The target is an ankyrin repeat domain-containing protein from Thiolapillus sp.

Target sequence: MNELKKLFEQAVVGTLPPDFDQWPLADDEGVSVAHVAAYYGRLPQDFDQWDMSNVYGRSVAHWAASRGHLPPDFDQWEITGAPGWTVAHEAAQNGNLPPEFDRWNLKDSSGWSVRNIYDLRNKNADKMKRK

Starting minibinder: SYLRRFRAAFEKYAPRLGGDDRAEAALEFYIFYVTTWREIAEAISLAPDPETKRRLRRDIERLLRIYREFVEQGKRVQRRARQ

Predicted starting complex, target first:
């Protein structure tokens, strides 16, 4: 409650202690300290709990991917979250794939490749100026 | 409501499942499904009261059922086109 809210605020601004390890600590919706830190780009370089999900099936990696905050060496593109997208599909829809991305044939739970998402987004670029 | 907009999208895209652009229509609706799912999940996080949270959780479950209906309709249309 107050303690978790304080930790979330520290995750937002990047002031969690250097040895902090309570990443899975979460609210009633399953939003963890790690999710918040991922969203704001505050995860430490050695963070590795990317596949933790909230109650709606969205992983820490999905939250980072949506905001463009995945680290440069991130390679767990195939992590899949509800309702069926991989982290790579999430990044593609939000325009956050790195320049060297090469997993274009990776398919989500519905059989759509990352290239399918990417190409449709580019076709609709003016329509997609807002989220 | 989220479900009203999603049902309207269903009615927009479903007729195209029998046509030449059916793959694009299917992908457009799928993206709308995933993004609507995300919007509802975020709204649950922001809801001030348990009753609103419960209503929105039911909306996610209904969203999934509507999406499955769309997929199944596409399969039926393709089977009939082959006969």
């Amino acid at each position: 409650m107050n303690e978790l809210k304080k930790l979330f605020e520290q995750a937002v601004v990047g002031t969690l202690p250097p040895d902090f390890d309570q990443w899975p600590l979460a609210d009633d919706e399953g939003v963890s300290v790690a999710h918040v830190a991922a969203y704001y780009g505050r995860l430490p370089q050695d963070f590795d709990q990317w596949d933790m999900s909230n109650v709606y099936g969205r992983s820490v990696a999905h939250w980072a991917a949506s905001r463009g905050h995945l680290p440069p060496d991130f390679d767990q593109w195939e992590i899949t979250g509800a309702p069926g997208w991989t982290v790579a599909h999430e990044a593609a829809q939000n325009g956050n794939l790195p320049p060297e991305f090469d997993r274009w044939n990776l398919k989500d739970s519905s059989g759509w490749s990352v290239r399918n998402i990417y190409d449709l987004r580019n076709k609709n670029a003016d329509k997609m100026k807002r989220k | 409501s989220y479900l009203r907009r999603f049902r309207a999208a269903f009615e927009k895209y479903a007729p195209r499942l029998g046509g030449d652009d059916r793959a694009e229509a299917a992908l457009e609706f799928y993206i709308f499904y995933v993004t609507t799912w995300r919007e509802i999940a975020e709204a649950i996080s922001l809801a001030p009261d348990p009753e609103t949270k419960r209503r929105l959780r039911r909306d996610i479950e209904r969203l999934l059922r509507i999406y499955r209906e769309f997929v199944e309709q596409g399969k039926r249309v393709q089977r009939r086109a082959r006969q």

Nothing here was measured in a lab: every structure and outcome is a computer prediction.

Q: The starting binder is the first template, meaning the best design so far. In which direction do the replacements L27W and V34F shift its predicted affinity?

A: Sharply downward. In the template's second helix, L27 rests against the target's W112, N116 and L120, and V34 against its P83 and W85. The larger aromatic rings may crowd these surfaces, but the model cannot place this design reliably, and neither replacement can be singled out.

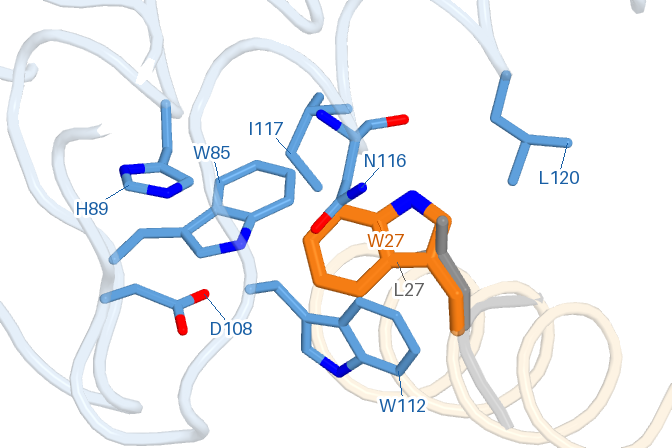
L27W overlaid on the template's pose near target W112, N116 and L120, with the old side chain gray, the new one orange and target residues blue. Only one of the repeated predictions is pictured each time, with dashes for its possible hydrogen bonds; the description keeps to bonds found in a majority of the models.

Q: Do A23M, E28Q and Y67R together do anything to predicted binding?

A: Not really. M23 lies against the target's W112, which alanine only grazed. Q28 keeps the contact with target L120 and adds a hydrogen bond to N124, while R67, in the third helix, loses tyrosine's faint touch on target S110. The new contacts bring no net gain, and the template stays.

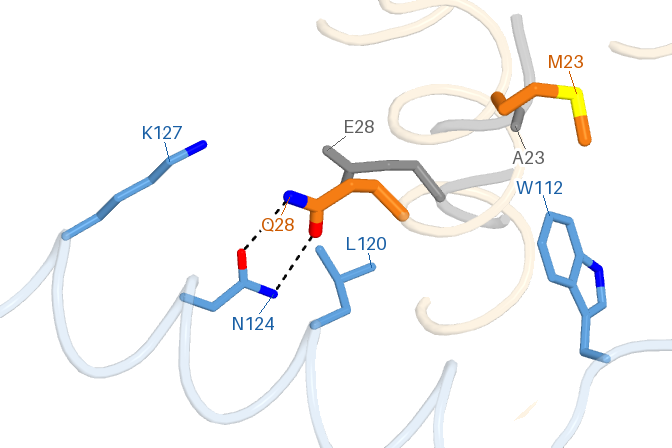
E28Q and A23M with target W112, L120, N124 and K127.

Q: Does L27A strengthen the binder's modelled hold on the target?

A: No, predicted binding gets weaker, and the binder's placement becomes uncertain. Alanine's methyl group probably cannot fill the space leucine occupies against the target's W112, N116 and L120. Because this replacement comes alone, it shows that L27 matters.

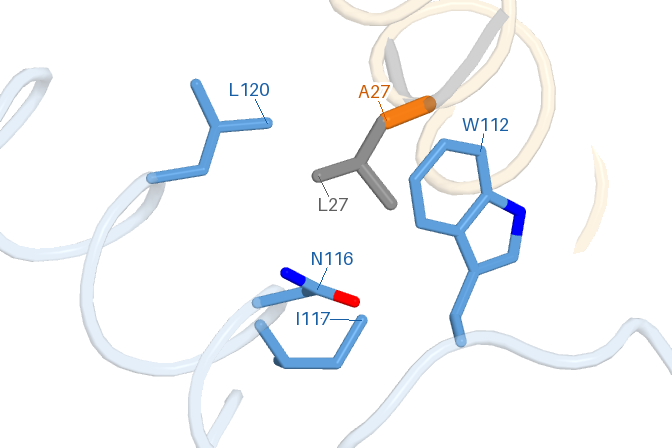
L27A overlaid on the template's pose, with target W112, N116, I117 and L120.

Q: Is predicted binding preserved in the design with L27M, E28M and I44L?

A: No, it is reduced. In the template, L27 and E28 both meet the target's L120, and I44 meets its Y56. All the new side chains are hydrophobic, so hydrophobicity alone seems insufficient. With no dependable model of the complex, the cause stays open.

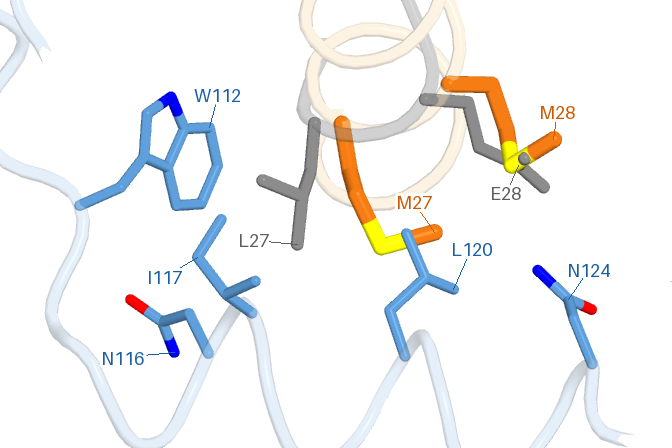
L27M and E28M overlaid on the template's pose near target W112, L120 and N124.

Q: What happens to computed affinity when V34Y and W37V are introduced?

A: It falls. The template's V34 and W37 cover the target loop bearing A82, P83 and W85. This design adds bulk at one position and removes it a helical turn away. Either could spoil the fit, but the modelled arrangement is too uncertain to tell.

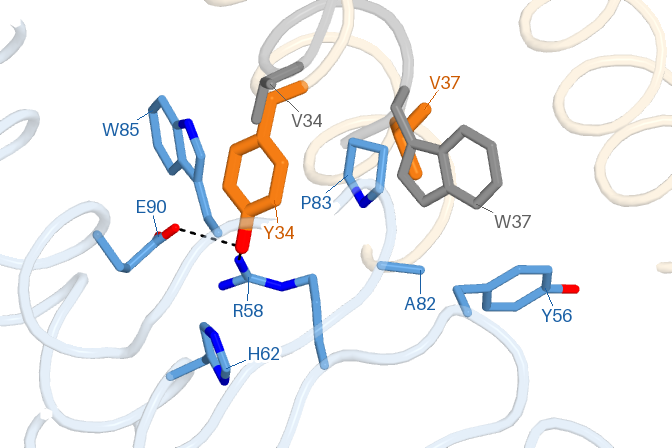
V34Y and W37V with target residues including Y56, A82, P83 and W85.

Q: Do A26F and W37M give the target a stronger predicted partner than the template?

A: No, a weaker one, without a trustworthy bound position. The template's small A26 sits against target W112, where phenylalanine may not fit. Methionine also removes the flat ring that W37 lays on target A82 and P83. Either or both could be responsible.

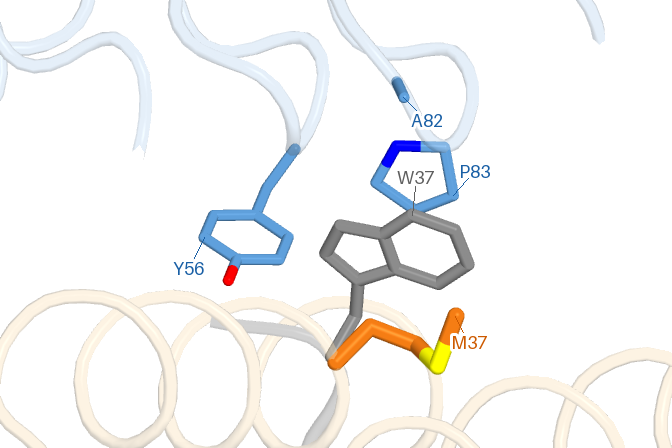
W37M overlaid on the template's pose, with target Y56, A82 and P83.

Q: Which way does W37Y move the expected affinity?

A: Strongly upward. Tyrosine keeps tryptophan's contacts with the target's A82 and P83, and also leans on Y56 and hydrogen-bonds to its backbone. A ring tipped with a hydroxyl seems well suited to bridging these two loops. Elsewhere, the binder's R57 gains a hydrogen bond to target Y56, and its I31 reaches target Q93. This design becomes the template.

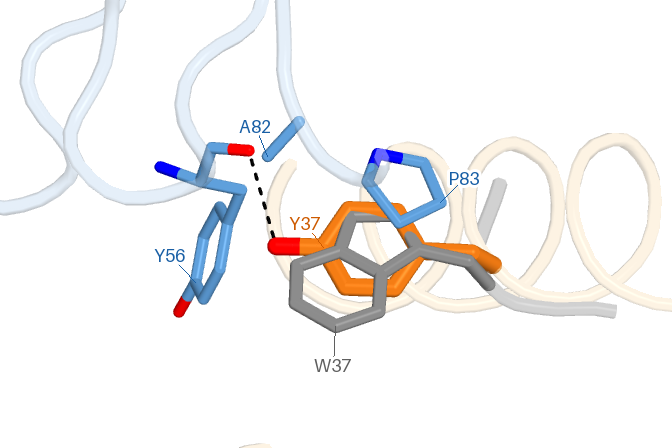
W37Y with target Y56, A82 and P83.

Q: Does L27V have any effect on modelled binding?

A: Yes, it is predicted to weaken it greatly. Valine still meets the target's W112 and L120 but no longer reaches N116. As with alanine, a shorter side chain probably leaves this patch underfilled. L27 stays.

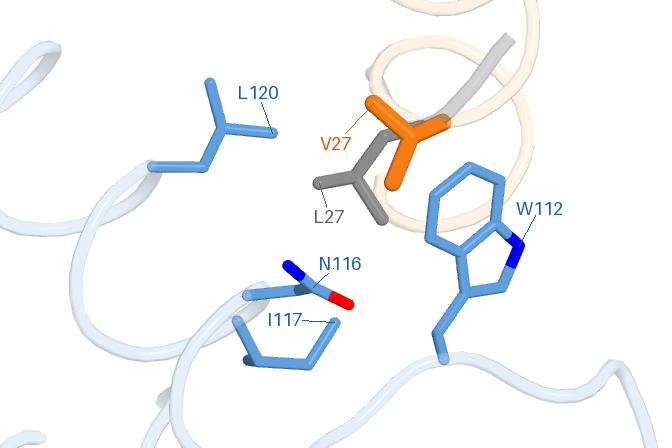
L27V with target W112, N116, I117 and L120.

Q: Does Y33L strengthen predicted binding?

A: No, it stays about the same. Tyrosine rests on the target's P83, whereas leucine makes no lasting contact. The binder's Y67 now meets P83, and its Y30 gains a hydrogen bond to target W85, which may compensate. The template keeps Y33.

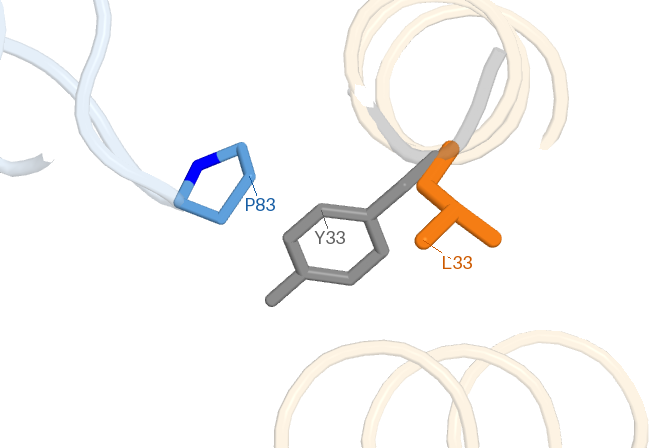
Y33L with target P83.

Q: Is computed binding preserved with V34F alone?

A: No, it is greatly reduced. Phenylalanine keeps valine's contacts with the target's P83 and W85 and adds G84, but the binder's neighboring T35 loses touch with W85. The large ring may prop the helix away from this loop. V34 stays.

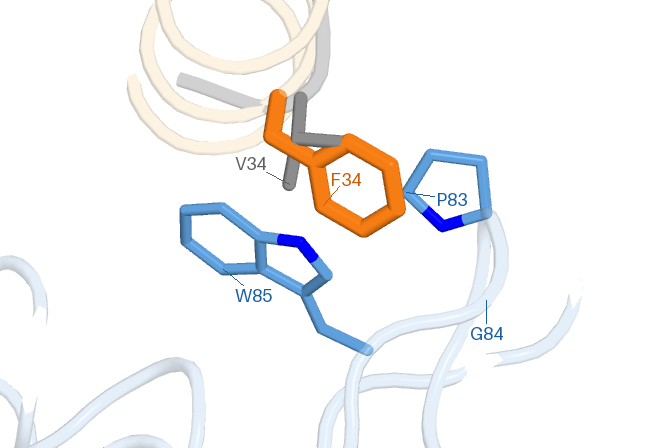
V34F with target P83, G84 and W85.

Q: What happens to predicted affinity with E24D and A41E?

A: It falls. D24 keeps the salt bridge to the target's K123 but loses contact with L120. E41 keeps alanine's contact with target Y56, adding a salt bridge to R58 and hydrogen bonds to N54 and W63. These gains do not explain the drop. Partly burying a charge may be costly, or the shorter D24 may be responsible.

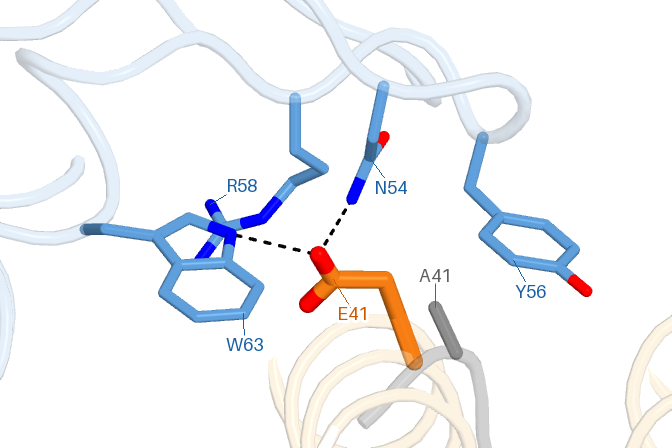
A41E with target N54, Y56, R58 and W63.

Q: Do A23R and E42D make a stronger predicted partner for the target?

A: Yes, a stronger one. R23 lies against the target's W112, which alanine barely reached. E42 had no lasting contact, whereas D42 forms a salt bridge with target R58 and both touches and hydrogen-bonds to W63. The shorter acid may hold its charge in a better spot, though neither replacement is tested alone. Both enter the template.

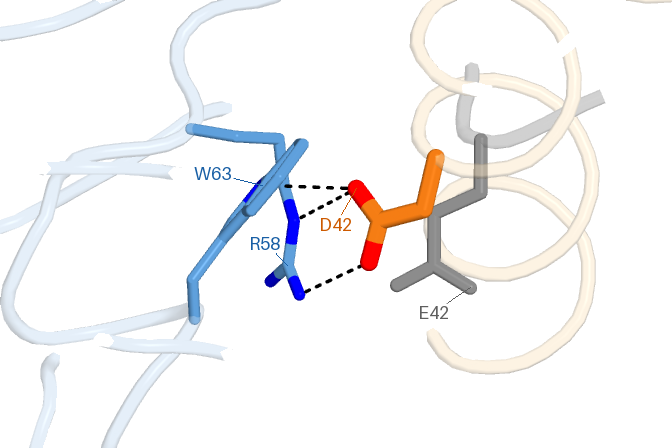
E42D with target R58 and W63.

Q: In which direction does E28R shift computed affinity?

A: Neither; it is likely unchanged. Arginine keeps the contact with the target's L120 and hydrogen-bonds to N124, but brings a positive charge near K123. The binder's L46 also picks up target Y39 and W63. Gains and repulsion may cancel, and E28 stays.

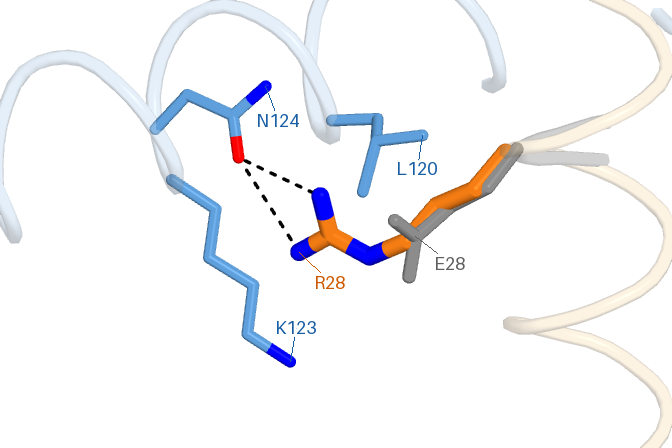
E28R with target L120, K123 and N124.

Q: Do Y30H, I31N and V34H do anything to predicted binding?

A: Yes, they strengthen it. H30 keeps the hydrogen bond to the target's D108 and the contact with W112, giving up W85 and S110. N31 leaves target W85 and I117, stays against L120, and hydrogen-bonds to Q93 through both side chain and backbone. H34 still meets target P83 and W85, with a smaller, more polar ring than phenylalanine's.

The binder's T35 and R38 also gain hydrogen bonds to Q93, although T35 loses its packing on W85 and Q93, and R38 its bond to target N94. The polar network around Q93 may explain the gain, but no replacement can take sole credit. All three join the template.

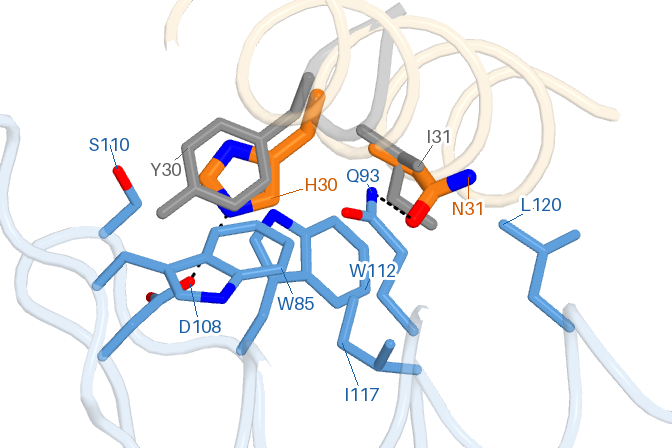
Y30H and I31N with target residues including W85, Q93, D108 and W112.

Q: Do E28I and S45E strengthen modelled binding?

A: No, the prediction is far weaker, and the binder has no reliable placement. The template's E28 only brushes the target's L120 and K123, while S45 hydrogen-bonds to N54 and sits against W63. A long, charged glutamate in serine's place is the likelier cause, but it is not tested separately.

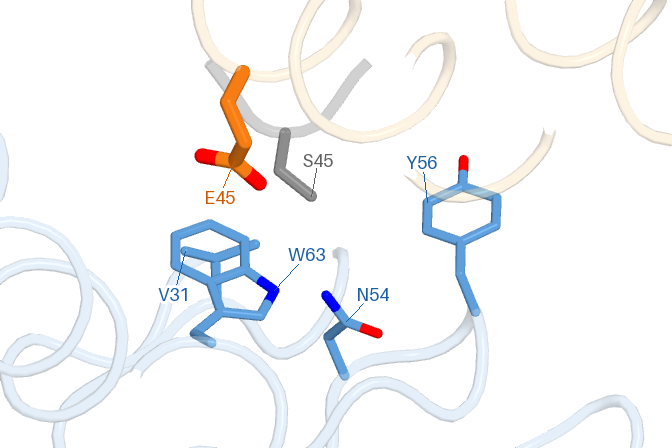
S45E overlaid on the template's pose, with target V31, N54, Y56 and W63.

Q: Is predicted binding preserved with E28D?

A: Yes, essentially. Aspartate, like glutamate, only skims the target's L120 and K123, so shortening the side chain changes little. The template is unchanged.

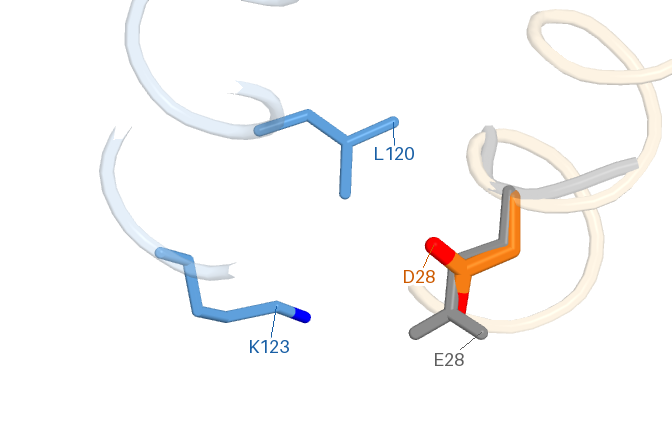
E28D with target L120 and K123.

The best design overall carries A23R, Y30H, I31N, V34H, W37Y and E42D. It is predicted to bind far better than the starting binder, with a confidently modelled interface.

Final sequence: SYLRRFRAAFEKYAPRLGGDDRREAALEFHNFYHTTYREIADAISLAPDPETKRRLRRDIERLLRIYREFVEQGKRVQRRARQ

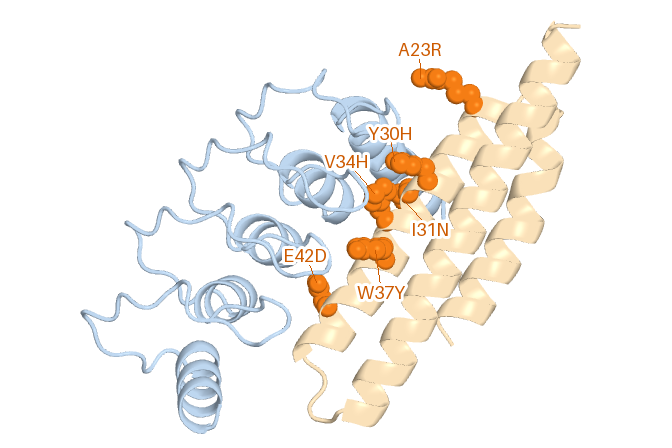
The final complex, with the target pale blue, the binder pale orange and side chains that differ from the start as orange spheres.

The predictions favor a binder whose second helix carries most of the interface. The clearest preferences are leucine at 27, against the target's W112, N116 and L120, and tyrosine at 37, reaching P83 and the backbone of Y56. Favored as a group are H30 for target D108, N31 for Q93, and H34 for P83 and W85. So is the pair of R23, against target W112, and D42, for R58 and W63.

The best design also keeps small side chains at 26, 41 and 45, and I44 against target Y56. Its E24 forms a salt bridge with target K123, its R38 with E90, and its K53 and R57 with E29. Position 28 tolerates glutamine, arginine or aspartate, and 33 tolerates leucine.

The predictions argue most clearly against shrinking L27 or placing phenylalanine at 34. Evidence from combined replacements also cautions against tryptophan or methionine at 27, tyrosine at 34, a nonaromatic residue at 37, phenylalanine at 26, and glutamate at 41 or 45.